The target is AlpA, a putative DNA-binding transcriptional regulator from Micromonosporaceae, and the sequence used may cover just one domain. The site is a mostly helical surface with adjoining loops, where arginines and glutamines lie alongside aliphatic and aromatic side chains.

Target sequence: MAVKSGALLGAHEIRIRLGNVSRQRAYQLTSRDGFPKPVADLAQGQVWLAADVDAWLAVHRPAVPG

Starting antibody Fv: VH: QVQLQQSGPRLVRPSQTLSLTCAISGDSVTNSEIDWSWIRQSPSRGLEWLGRTLYDNFWLNDYAVSVKSRITVNPDTSRNQFTLQLNSVTPEDTALYYCAREKASESNEKGWYFDYWGQGTLVTVSS VL: QSALTQPASVSGSPGQSITISCTGTSSDVGGGHGFNWYQQHPDKAPKVLLYEDSKRASGVSSRFSGSKSGNTASLTISGLQAEDQADYHCSSLTSKFLWVFGGGTKLTVL

The predicted pose of the binder on its target:
Amino acid sequence: MAVKSGALLGAHEIRIRLGNVSRQRAYQLTSRDGFPKPVADLAQGQVWLAADVDAWLAVHRPAVPG
Amino acid sequence: QVQLQQSGPRLVRPSQTLSLTCAISGDSVTNSEIDWSWIRQSPSRGLEWLGRTLYDNFWLNDYAVSVKSRITVNPDTSRNQFTLQLNSVTPEDTALYYCAREKASESNEKGWYFDYWGQGTLVTVSS
Amino acid sequence: QSALTQPASVSGSPGQSITISCTGTSSDVGGGHGFNWYQQHPDKAPKVLLYEDSKRASGVSSRFSGSKSGNTASLTISGLQAEDQADYHCSSLTSKFLWVFGGGTKLTVL
Repeated sequence: MAVKSGALLGAHEIRIRLGNVSRQRAYQLTSRDGFPKPVADLAQGQVWLAADVDAWLAVHRPAVPG
Repeated sequence: QVQLQQSGPRLVRPSQTLSLTCAISGDSVTNSEIDWSWIRQSPSRGLEWLGRTLYDNFWLNDYAVSVKSRITVNPDTSRNQFTLQLNSVTPEDTALYYCAREKASESNEKGWYFDYWGQGTLVTVSS
Repeated sequence: QSALTQPASVSGSPGQSITISCTGTSSDVGGGHGFNWYQQHPDKAPKVLLYEDSKRASGVSSRFSGSKSGNTASLTISGLQAEDQADYHCSSLTSKFLWVFGGGTKLTVL
């Protein structure tokens, strides 16, 4: 029995999910009003649900033609 | 070498829309490490940041509270430029307008600053 | 609108050191992003001198130094020279990534 892979995003995973951004860009994006709240705030860093971040990205990405 | 070249009308009548363009050379408006800002300067208010646009797989904008209801900053990827639109102008919007490149520092600390600026465009709002 | 507080003017003689202060509220500086300083000569765009309180931008003389204590930043210019006569602007970036500038300080070298 395994935890569903990719369900949680830690510090490294959040940067990849946001588009392989720098640490500073990830900090900027995750600090914005309206960015999903983390589901955990661990000593090593914050943790987000991938589904929450994907929903946020879907709202903010430009419409794809066709 | 990054250069920012501004263009646009220098006289705008009250209630109309102020529109300025900043053309970028030596960098890309879609550079995900960079934010692109508009800043204005007047004797009564000094330097005043107005807003930015940025690209990181999607476009985001941030605007100063004082102008948020009237401002739009639009990128144009085909021309590698970004524009300022400020609606419903009054004489209080008379100022020297700059575009600027906003970058993060290379250090482990969390710093940002404007390293390149356009030449400035003095816009007068008068009837 | 919130603005950082700077003195309107300062003056000094060649060879002296001068200090320009810049004070914000807790909300202005609470993002932890440090203070920046820009130099602006007449009819020219601002040019960054310092960022993150004390780090010099490329090509900036070591005569320019900076520090911070609480919500107040200081720019110190040592060995004052005639070409230092300019306007000096401080800025900070809030926790919501909104920029705030000071009103600017006119430095006169006499």

All structures and binding outcomes here are computed predictions, and none comes from an experiment. Antibody residues carry H: for the heavy chain or L: for the light, and target residues have no prefix. Numbering runs sequentially along each chain rather than following an antibody scheme.

At the start, CDR-H1 meets Arg25, CDR-H2 reaches from Leu18 to Arg32 and the Trp56 helix, and CDR-H3 covers Gln24 and Tyr27. The light chain contacts the stretch from Tyr27 to Asp33. Each design is made from, and compared with, the best one so far, called the baseline.

Design 1 is L:Lys96Thr + L:Phe97Tyr, in CDR-L3. The lysine forms a salt bridge with Asp33, and the phenylalanine rests against Tyr27, Gln28 and Ser31. The modelled interaction gets weaker, and no reliable pose emerges. Threonine cannot keep the charge pair, and the added hydroxyl may fit poorly, but the two effects cannot be separated.

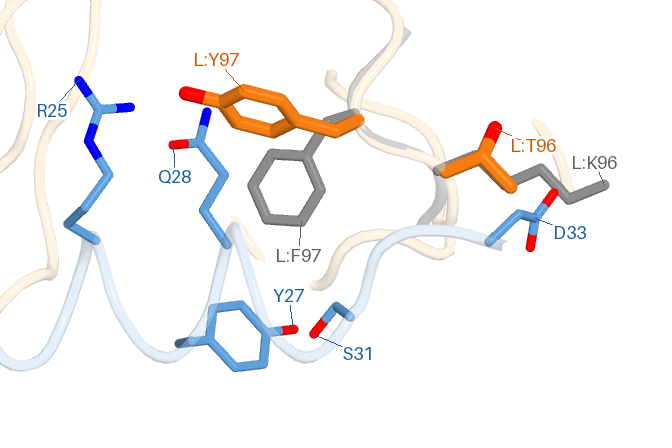
L:Lys96Thr + L:Phe97Tyr laid onto the baseline pose near Tyr27, Gln28, Ser31 and Asp33, with old side chains gray, new ones orange and target residues blue. Only one of the repeated predictions is pictured each time, with dashes for its possible hydrogen bonds; some don't hold up in repeat predictions, and the text doesn't count them.

Design 2 combines H:Leu60Phe + L:His33Phe. The CDR-H2 leucine lies against Arg32 and His60, while the CDR-L1 histidine both packs and hydrogen-bonds with Tyr27. The result is a weaker modelled interaction, with the pose uncertain. Phenylalanine cannot supply the histidine's hydrogen bond, a plausible cost, though extra bulk at H:60 could also matter.

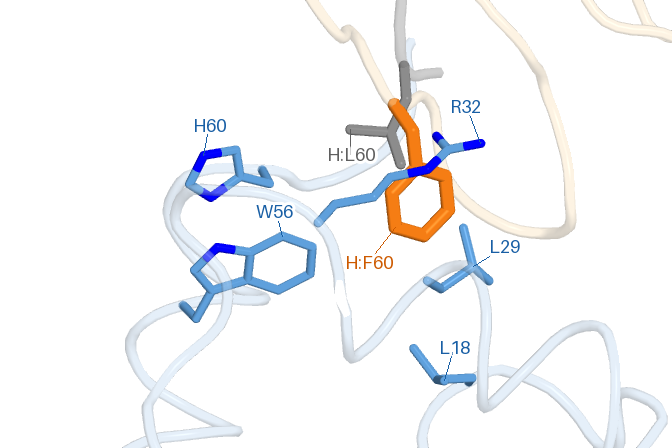
H:Leu60Phe with Leu29, Arg32, Trp56 and His60.

In design 3, H:Asn61Tyr + H:Ala104Ser, the CDR-H2 asparagine bonds to Arg32 through its backbone and the CDR-H3 alanine touches Gln24. The modelled interaction weakens. The new contacts cannot be assigned, but a bulky ring might displace that backbone, or serine might disturb a close fit.

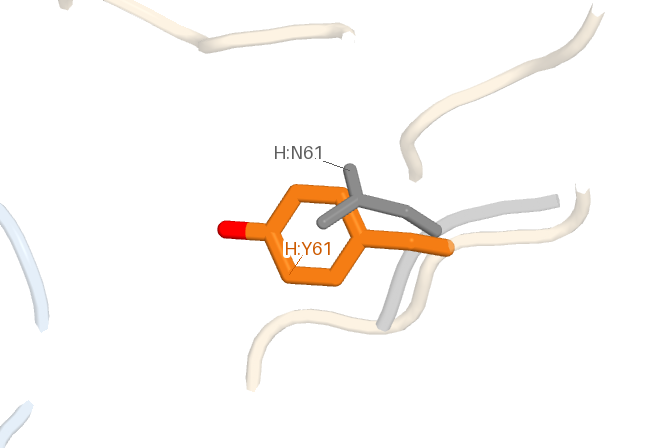
H:Asn61Tyr, with no target residue near enough to draw.

Design 4 carries H:Asn57Ser + H:Ser105Met. The CDR-H2 asparagine hydrogen-bonds to the backbone of Leu18, and the CDR-H3 serine uses its own backbone to bond with Gln24. This pair weakens the modelled interaction and leaves no trustworthy pose. Serine may be too short to reach Leu18, and methionine may be hard to accommodate.

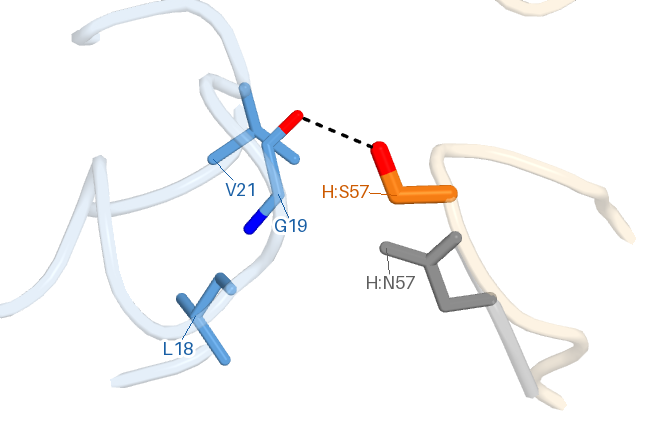
H:Asn57Ser beside Leu18, Gly19 and Val21.

Design 5 is H:Asp35Tyr + H:Phe58Val. In CDR-H1, the aspartate makes a salt bridge to Arg25 and a hydrogen bond to Gln28. In CDR-H2, the phenylalanine sits against Trp56, Leu57, His60 and Arg61. The modelled interaction comes out weaker, without a dependable structure. Removing the negative charge or shrinking the broad aromatic contact could each account for it.

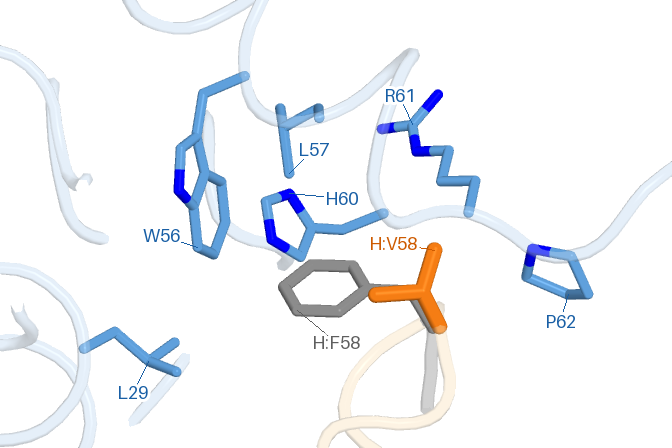
H:Phe58Val laid onto the baseline pose, with Trp56, Leu57, His60 and Arg61.

Design 6 makes the single mutation H:Leu60Asn, replacing the leucine that meets Arg32 and His60. The modelled interaction is about the same, so the baseline stays. Asparagine only grazes Arg61, and H:Phe58 loses Trp56 and His60. Meanwhile H:Asp56 moves its salt bridge from Arg25 to Arg61, adds a backbone hydrogen bond there and touches Leu29. These gains may offset the losses.

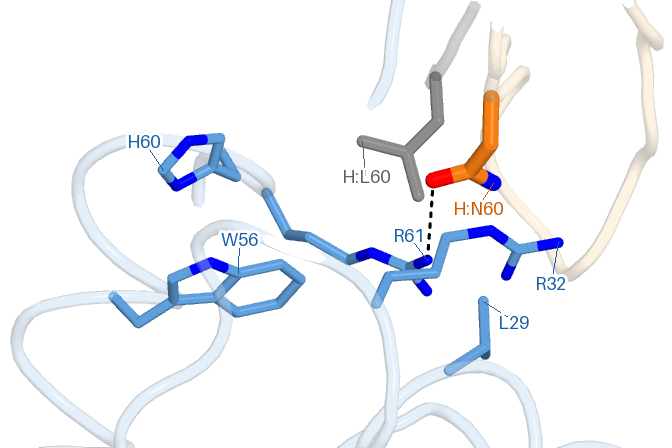
H:Leu60Asn among Arg32, Trp56, His60 and Arg61.

Design 7, H:Lys110Arg, changes a CDR-H3 lysine lying against Tyr27. The modelled interaction holds roughly steady, and the mutation is not kept. Arginine makes the same contact, suggesting that either long, positive side chain can serve beside this ring.

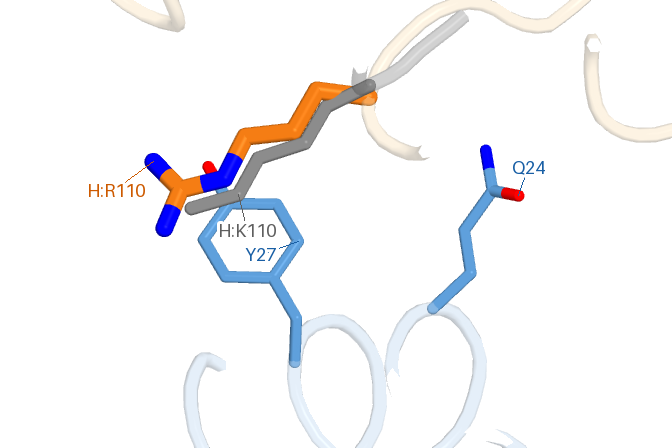
H:Lys110Arg with Gln24 and Tyr27.

Design 8 is H:Trp59Phe, at a CDR-H2 tryptophan that just brushes His60 and Pro62. There is little change in the modelled interaction, and tryptophan stays. The smaller ring has no consistent target contact, which fits a peripheral position. Nearby, H:Asp56 gains contact with Leu29 and loses its Arg25 salt bridge.

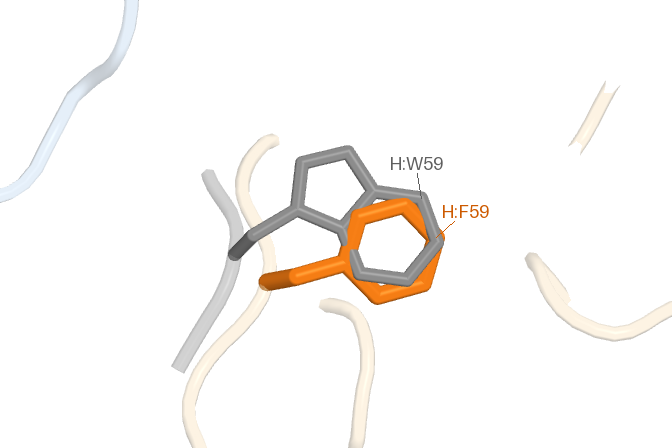
H:Trp59Phe, with no target residue within drawing range.

Design 9, H:Glu106Ser, replaces a CDR-H3 glutamate that has no persistent contact with the target. The modelled interaction gets weaker, and the pose becomes unreliable. Direct contacts do not explain this. The glutamate may support the loop's shape or offer longer-range attraction to an arginine-rich site.

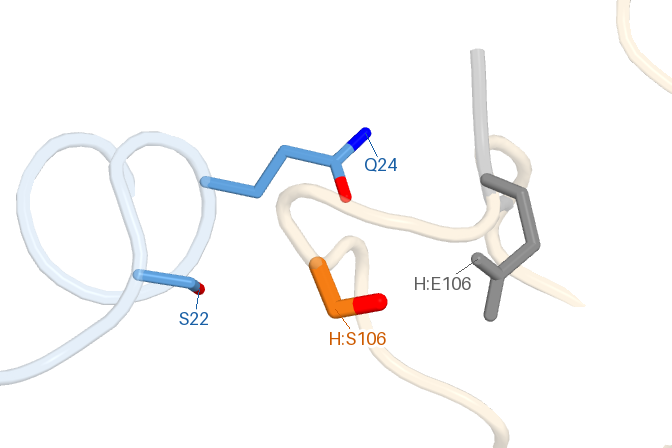
H:Glu106Ser laid onto the baseline pose near Ser22 and Gln24.

Design 10 joins H:Asn61Tyr + L:Phe97Thr. The asparagine's backbone bonds to Arg32, and the phenylalanine covers Tyr27, Gln28 and Ser31. A weaker modelled interaction follows, with no clear placement of the antibody. Threonine offers much less packing surface than a ring. However, both designs containing H:Asn61Tyr lose ground, so the tyrosine could also be responsible.

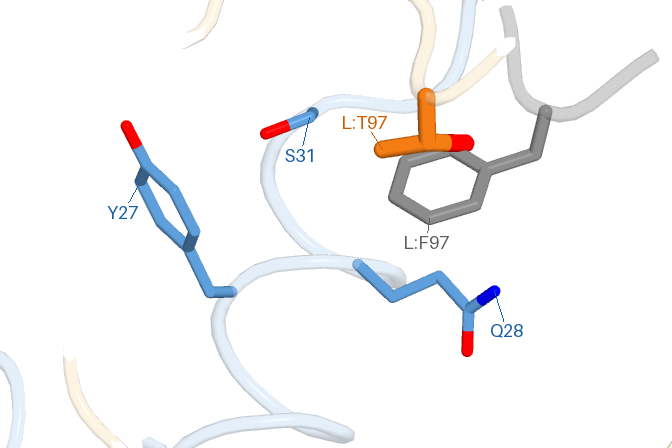
L:Phe97Thr with Tyr27, Gln28 and Ser31.

Design 11 is H:Leu54Phe + L:Gly31Arg. The CDR-H2 leucine makes only glancing contact with Arg25, Gln28 and Arg32, as the CDR-L1 glycine does with Tyr27. The modelled interaction gets stronger, and both mutations enter the baseline. H:Phe54 packs against Arg25 and Leu29, whereas L:Arg31 finds no stable partner on the target. The ring probably fills space that leucine leaves open, although this paired change cannot assign the credit.

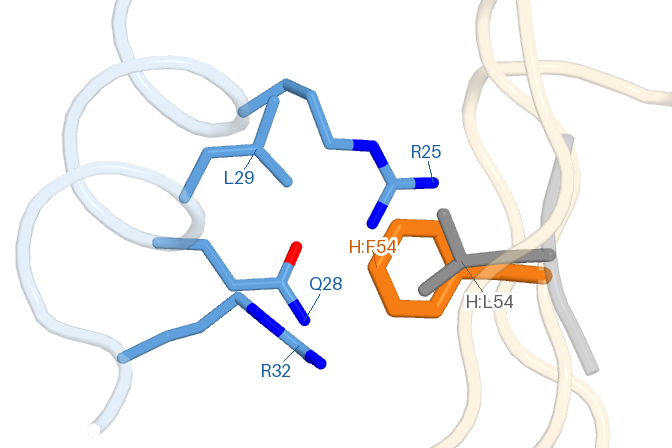
H:Leu54Phe with Arg25, Gln28, Leu29 and Arg32.

Design 12, H:Ser32Trp, alters a CDR-H1 serine whose backbone hydrogen-bonds to Arg25. The modelled interaction becomes far weaker, and no credible pose is found. A backbone bond can survive substitution in principle, but tryptophan is probably too large to let the loop stay in position.

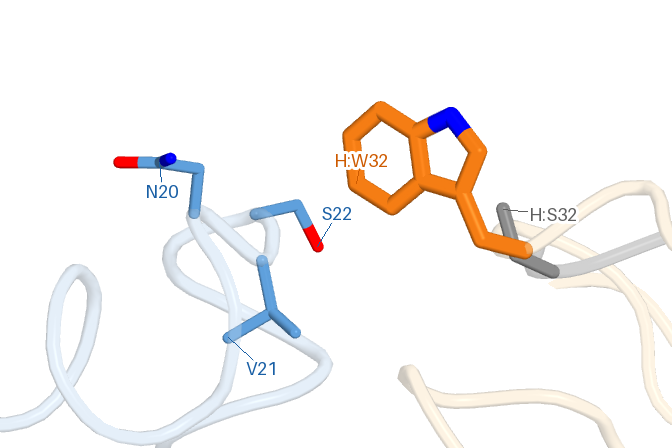
H:Ser32Trp beside Asn20, Val21 and Ser22.

Design 13 combines H:Glu33Gln + H:Asn57Leu. The CDR-H1 glutamate skims Arg25, and in this baseline the asparagine rests on Gly19 and bonds to its backbone. The modelled interaction is much weaker, with the new contacts unresolved. Leucine's side chain cannot hydrogen-bond, and glutamine removes a negative charge near an arginine. Both replacements of H:Asn57 accompany a setback, but neither is tested alone.

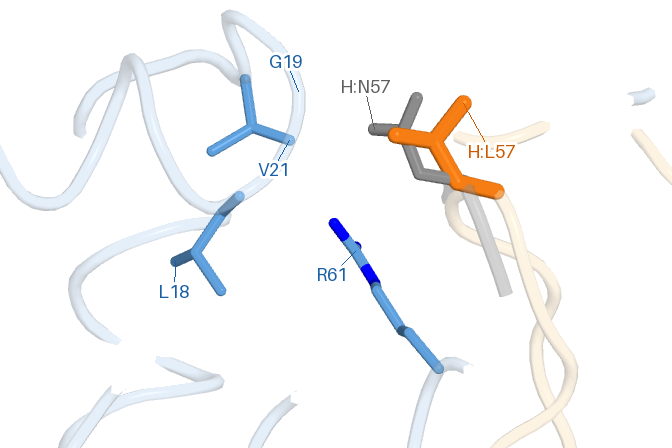
H:Asn57Leu with Leu18, Gly19, Val21 and Arg61.

Design 14 is H:Phe54Asp, exchanging the ring that lies on Arg25 and Leu29. The modelled interaction weakens sharply, and the pose is uncertain. Despite the nearby arginines, a short carboxylate appears to be a poor substitute for nonpolar surface. Taken together, leucine, phenylalanine and aspartate suggest that this position favors hydrophobic bulk.

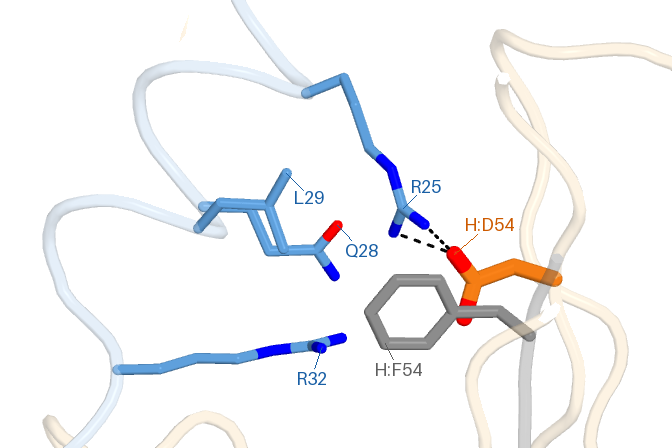
H:Phe54Asp with Arg25, Gln28, Leu29 and Arg32.

Design 15, H:Glu109Pro, changes a CDR-H3 residue whose backbone hydrogen-bonds to Gln24. The modelled interaction strengthens, making this the baseline. Proline packs against Gln24 in place of that bond, and H:Trp112 loses its contact with Tyr27. The contacts alone do not account for the gain. Proline restricts backbone motion and may hold the loop in a suitable shape.

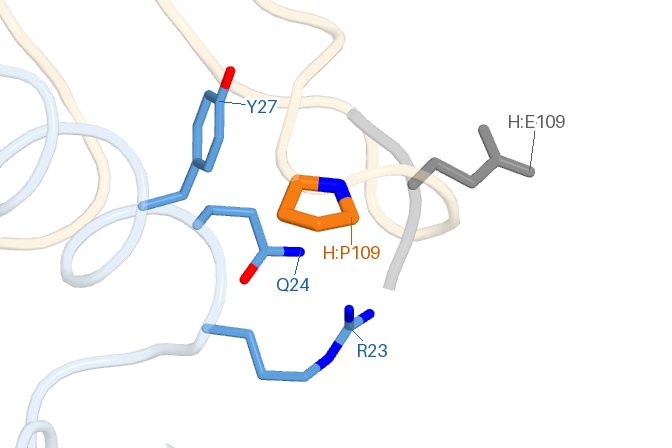
H:Glu109Pro near Arg23, Gln24 and Tyr27, with the previous binder laid onto the new pose.

Design 16 is H:Asp56Tyr. This CDR-H2 aspartate touches Val21 and forms a salt bridge with Arg25. The mutation gives a stronger modelled interaction and is carried forward. Tyrosine packs against Leu18, Val21, Leu29 and Trp56 and hydrogen-bonds to the Leu18 backbone. Covering this hydrophobic patch seems to be worth more than the charge pair.

The surrounding contacts also shift. H:Glu33 gains a hydrogen bond to Ser22, H:Phe54 reaches Arg32 and H:Trp112 meets Gln28, while H:Asn57 lets go of Gly19 and H:Phe58 of Trp56.

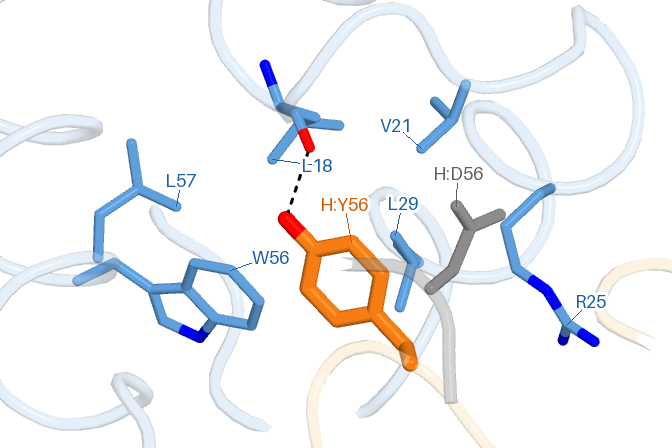
H:Asp56Tyr among Leu18, Val21, Arg25, Leu29 and Trp56.

Design 17, L:Asp53Asn, neutralizes a CDR-L2 aspartate with no lasting target contact. The modelled interaction is essentially unchanged, and the baseline keeps aspartate. Asparagine does not engage the target either, which likely explains the tolerance. H:Leu60 picks up contact with Arg32, to no evident benefit.

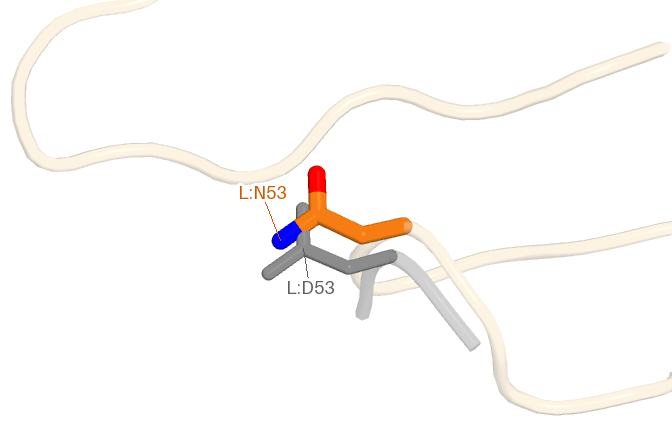
L:Asp53Asn, with no target residue close enough to show.

Design 18 is H:Tyr56Phe + L:Gly32Leu. The tyrosine bonds to the Leu18 backbone and covers Leu18, Val21, Leu29 and Trp56, while the CDR-L1 glycine lightly touches Tyr27. The modelled interaction gets stronger, and both mutations are kept. H:Phe56 lies against Val21, Arg25, Leu29 and Trp56, and L:Leu32 has no regular target contact. H:Asn57 now bonds to the Leu18 backbone, and H:Phe58 gains Trp56 and Leu57. Dropping the hydroxyl may let these neighbors settle while preserving the aromatic packing, but an indirect contribution from the leucine cannot be excluded.

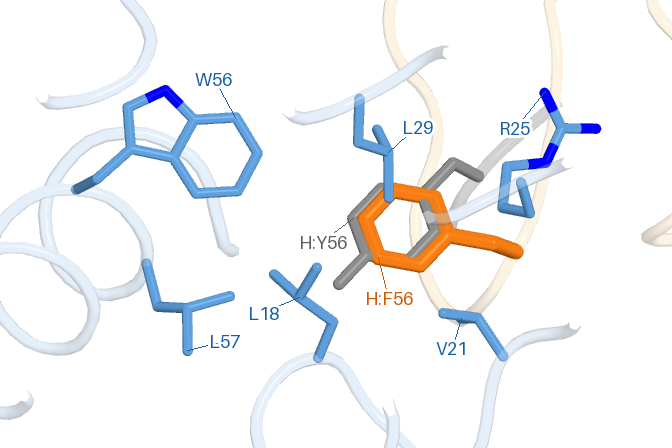
H:Tyr56Phe among Leu18, Val21, Arg25, Leu29, Trp56 and Leu57.

Design 18 is the best overall, with a confidently predicted interface and a far stronger modelled interaction than the starting antibody. Its net mutations are H:Leu54Phe + H:Asp56Phe + H:Glu109Pro + L:Gly31Arg + L:Gly32Leu.

Final sequence: VH: QVQLQQSGPRLVRPSQTLSLTCAISGDSVTNSEIDWSWIRQSPSRGLEWLGRTFYFNFWLNDYAVSVKSRITVNPDTSRNQFTLQLNSVTPEDTALYYCAREKASESNPKGWYFDYWGQGTLVTVSS VL: QSALTQPASVSGSPGQSITISCTGTSSDVGRLHGFNWYQQHPDKAPKVLLYEDSKRASGVSSRFSGSKSGNTASLTISGLQAEDQADYHCSSLTSKFLWVFGGGTKLTVL

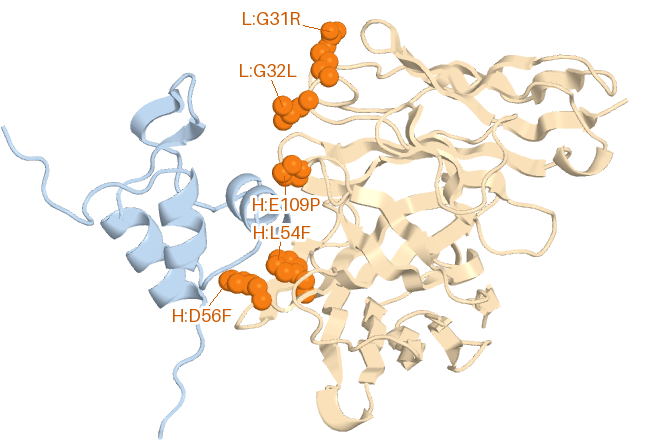
The whole final complex, with the target pale blue, the binder pale orange and side chains that differ from the start as orange spheres.

Against this target, the predictions favor an aromatic CDR-H2 over the hydrophobic patch formed by Val21, Leu29, Trp56 and Leu57. A ring at H:56 outperforms aspartate even at the cost of a salt bridge, phenylalanine at H:54 does far better than aspartate, and H:Phe58 extends the cover toward His60. In CDR-H3 they favor proline at H:109, which ends up against Arg23 and Tyr27, and glutamate at H:106, whose backbone bonds to Gln24 in the final model.

Around this core, the best model keeps complementary charges: H:Asp35 with Arg25, framework H:Asp62 with Arg32, and L:Lys96 with Asp33. It also keeps a hydrogen-bonding asparagine at H:57 and rings at L:33, L:97 and H:112 around Tyr27 and Gln28. Support for these comes from contacts and paired mutations, so their individual value is less certain, as is that of the two added light-chain mutations.

The substitutions tried singly at H:59, H:60, H:110 and L:53 make little predicted difference. The predictions argue most clearly against a bulky residue at H:32, a short acidic one at H:54, and trading the H:106 glutamate for serine. Although the site is rich in arginine, they favor aromatic surface over negative charge at the two positions that pack against Leu29.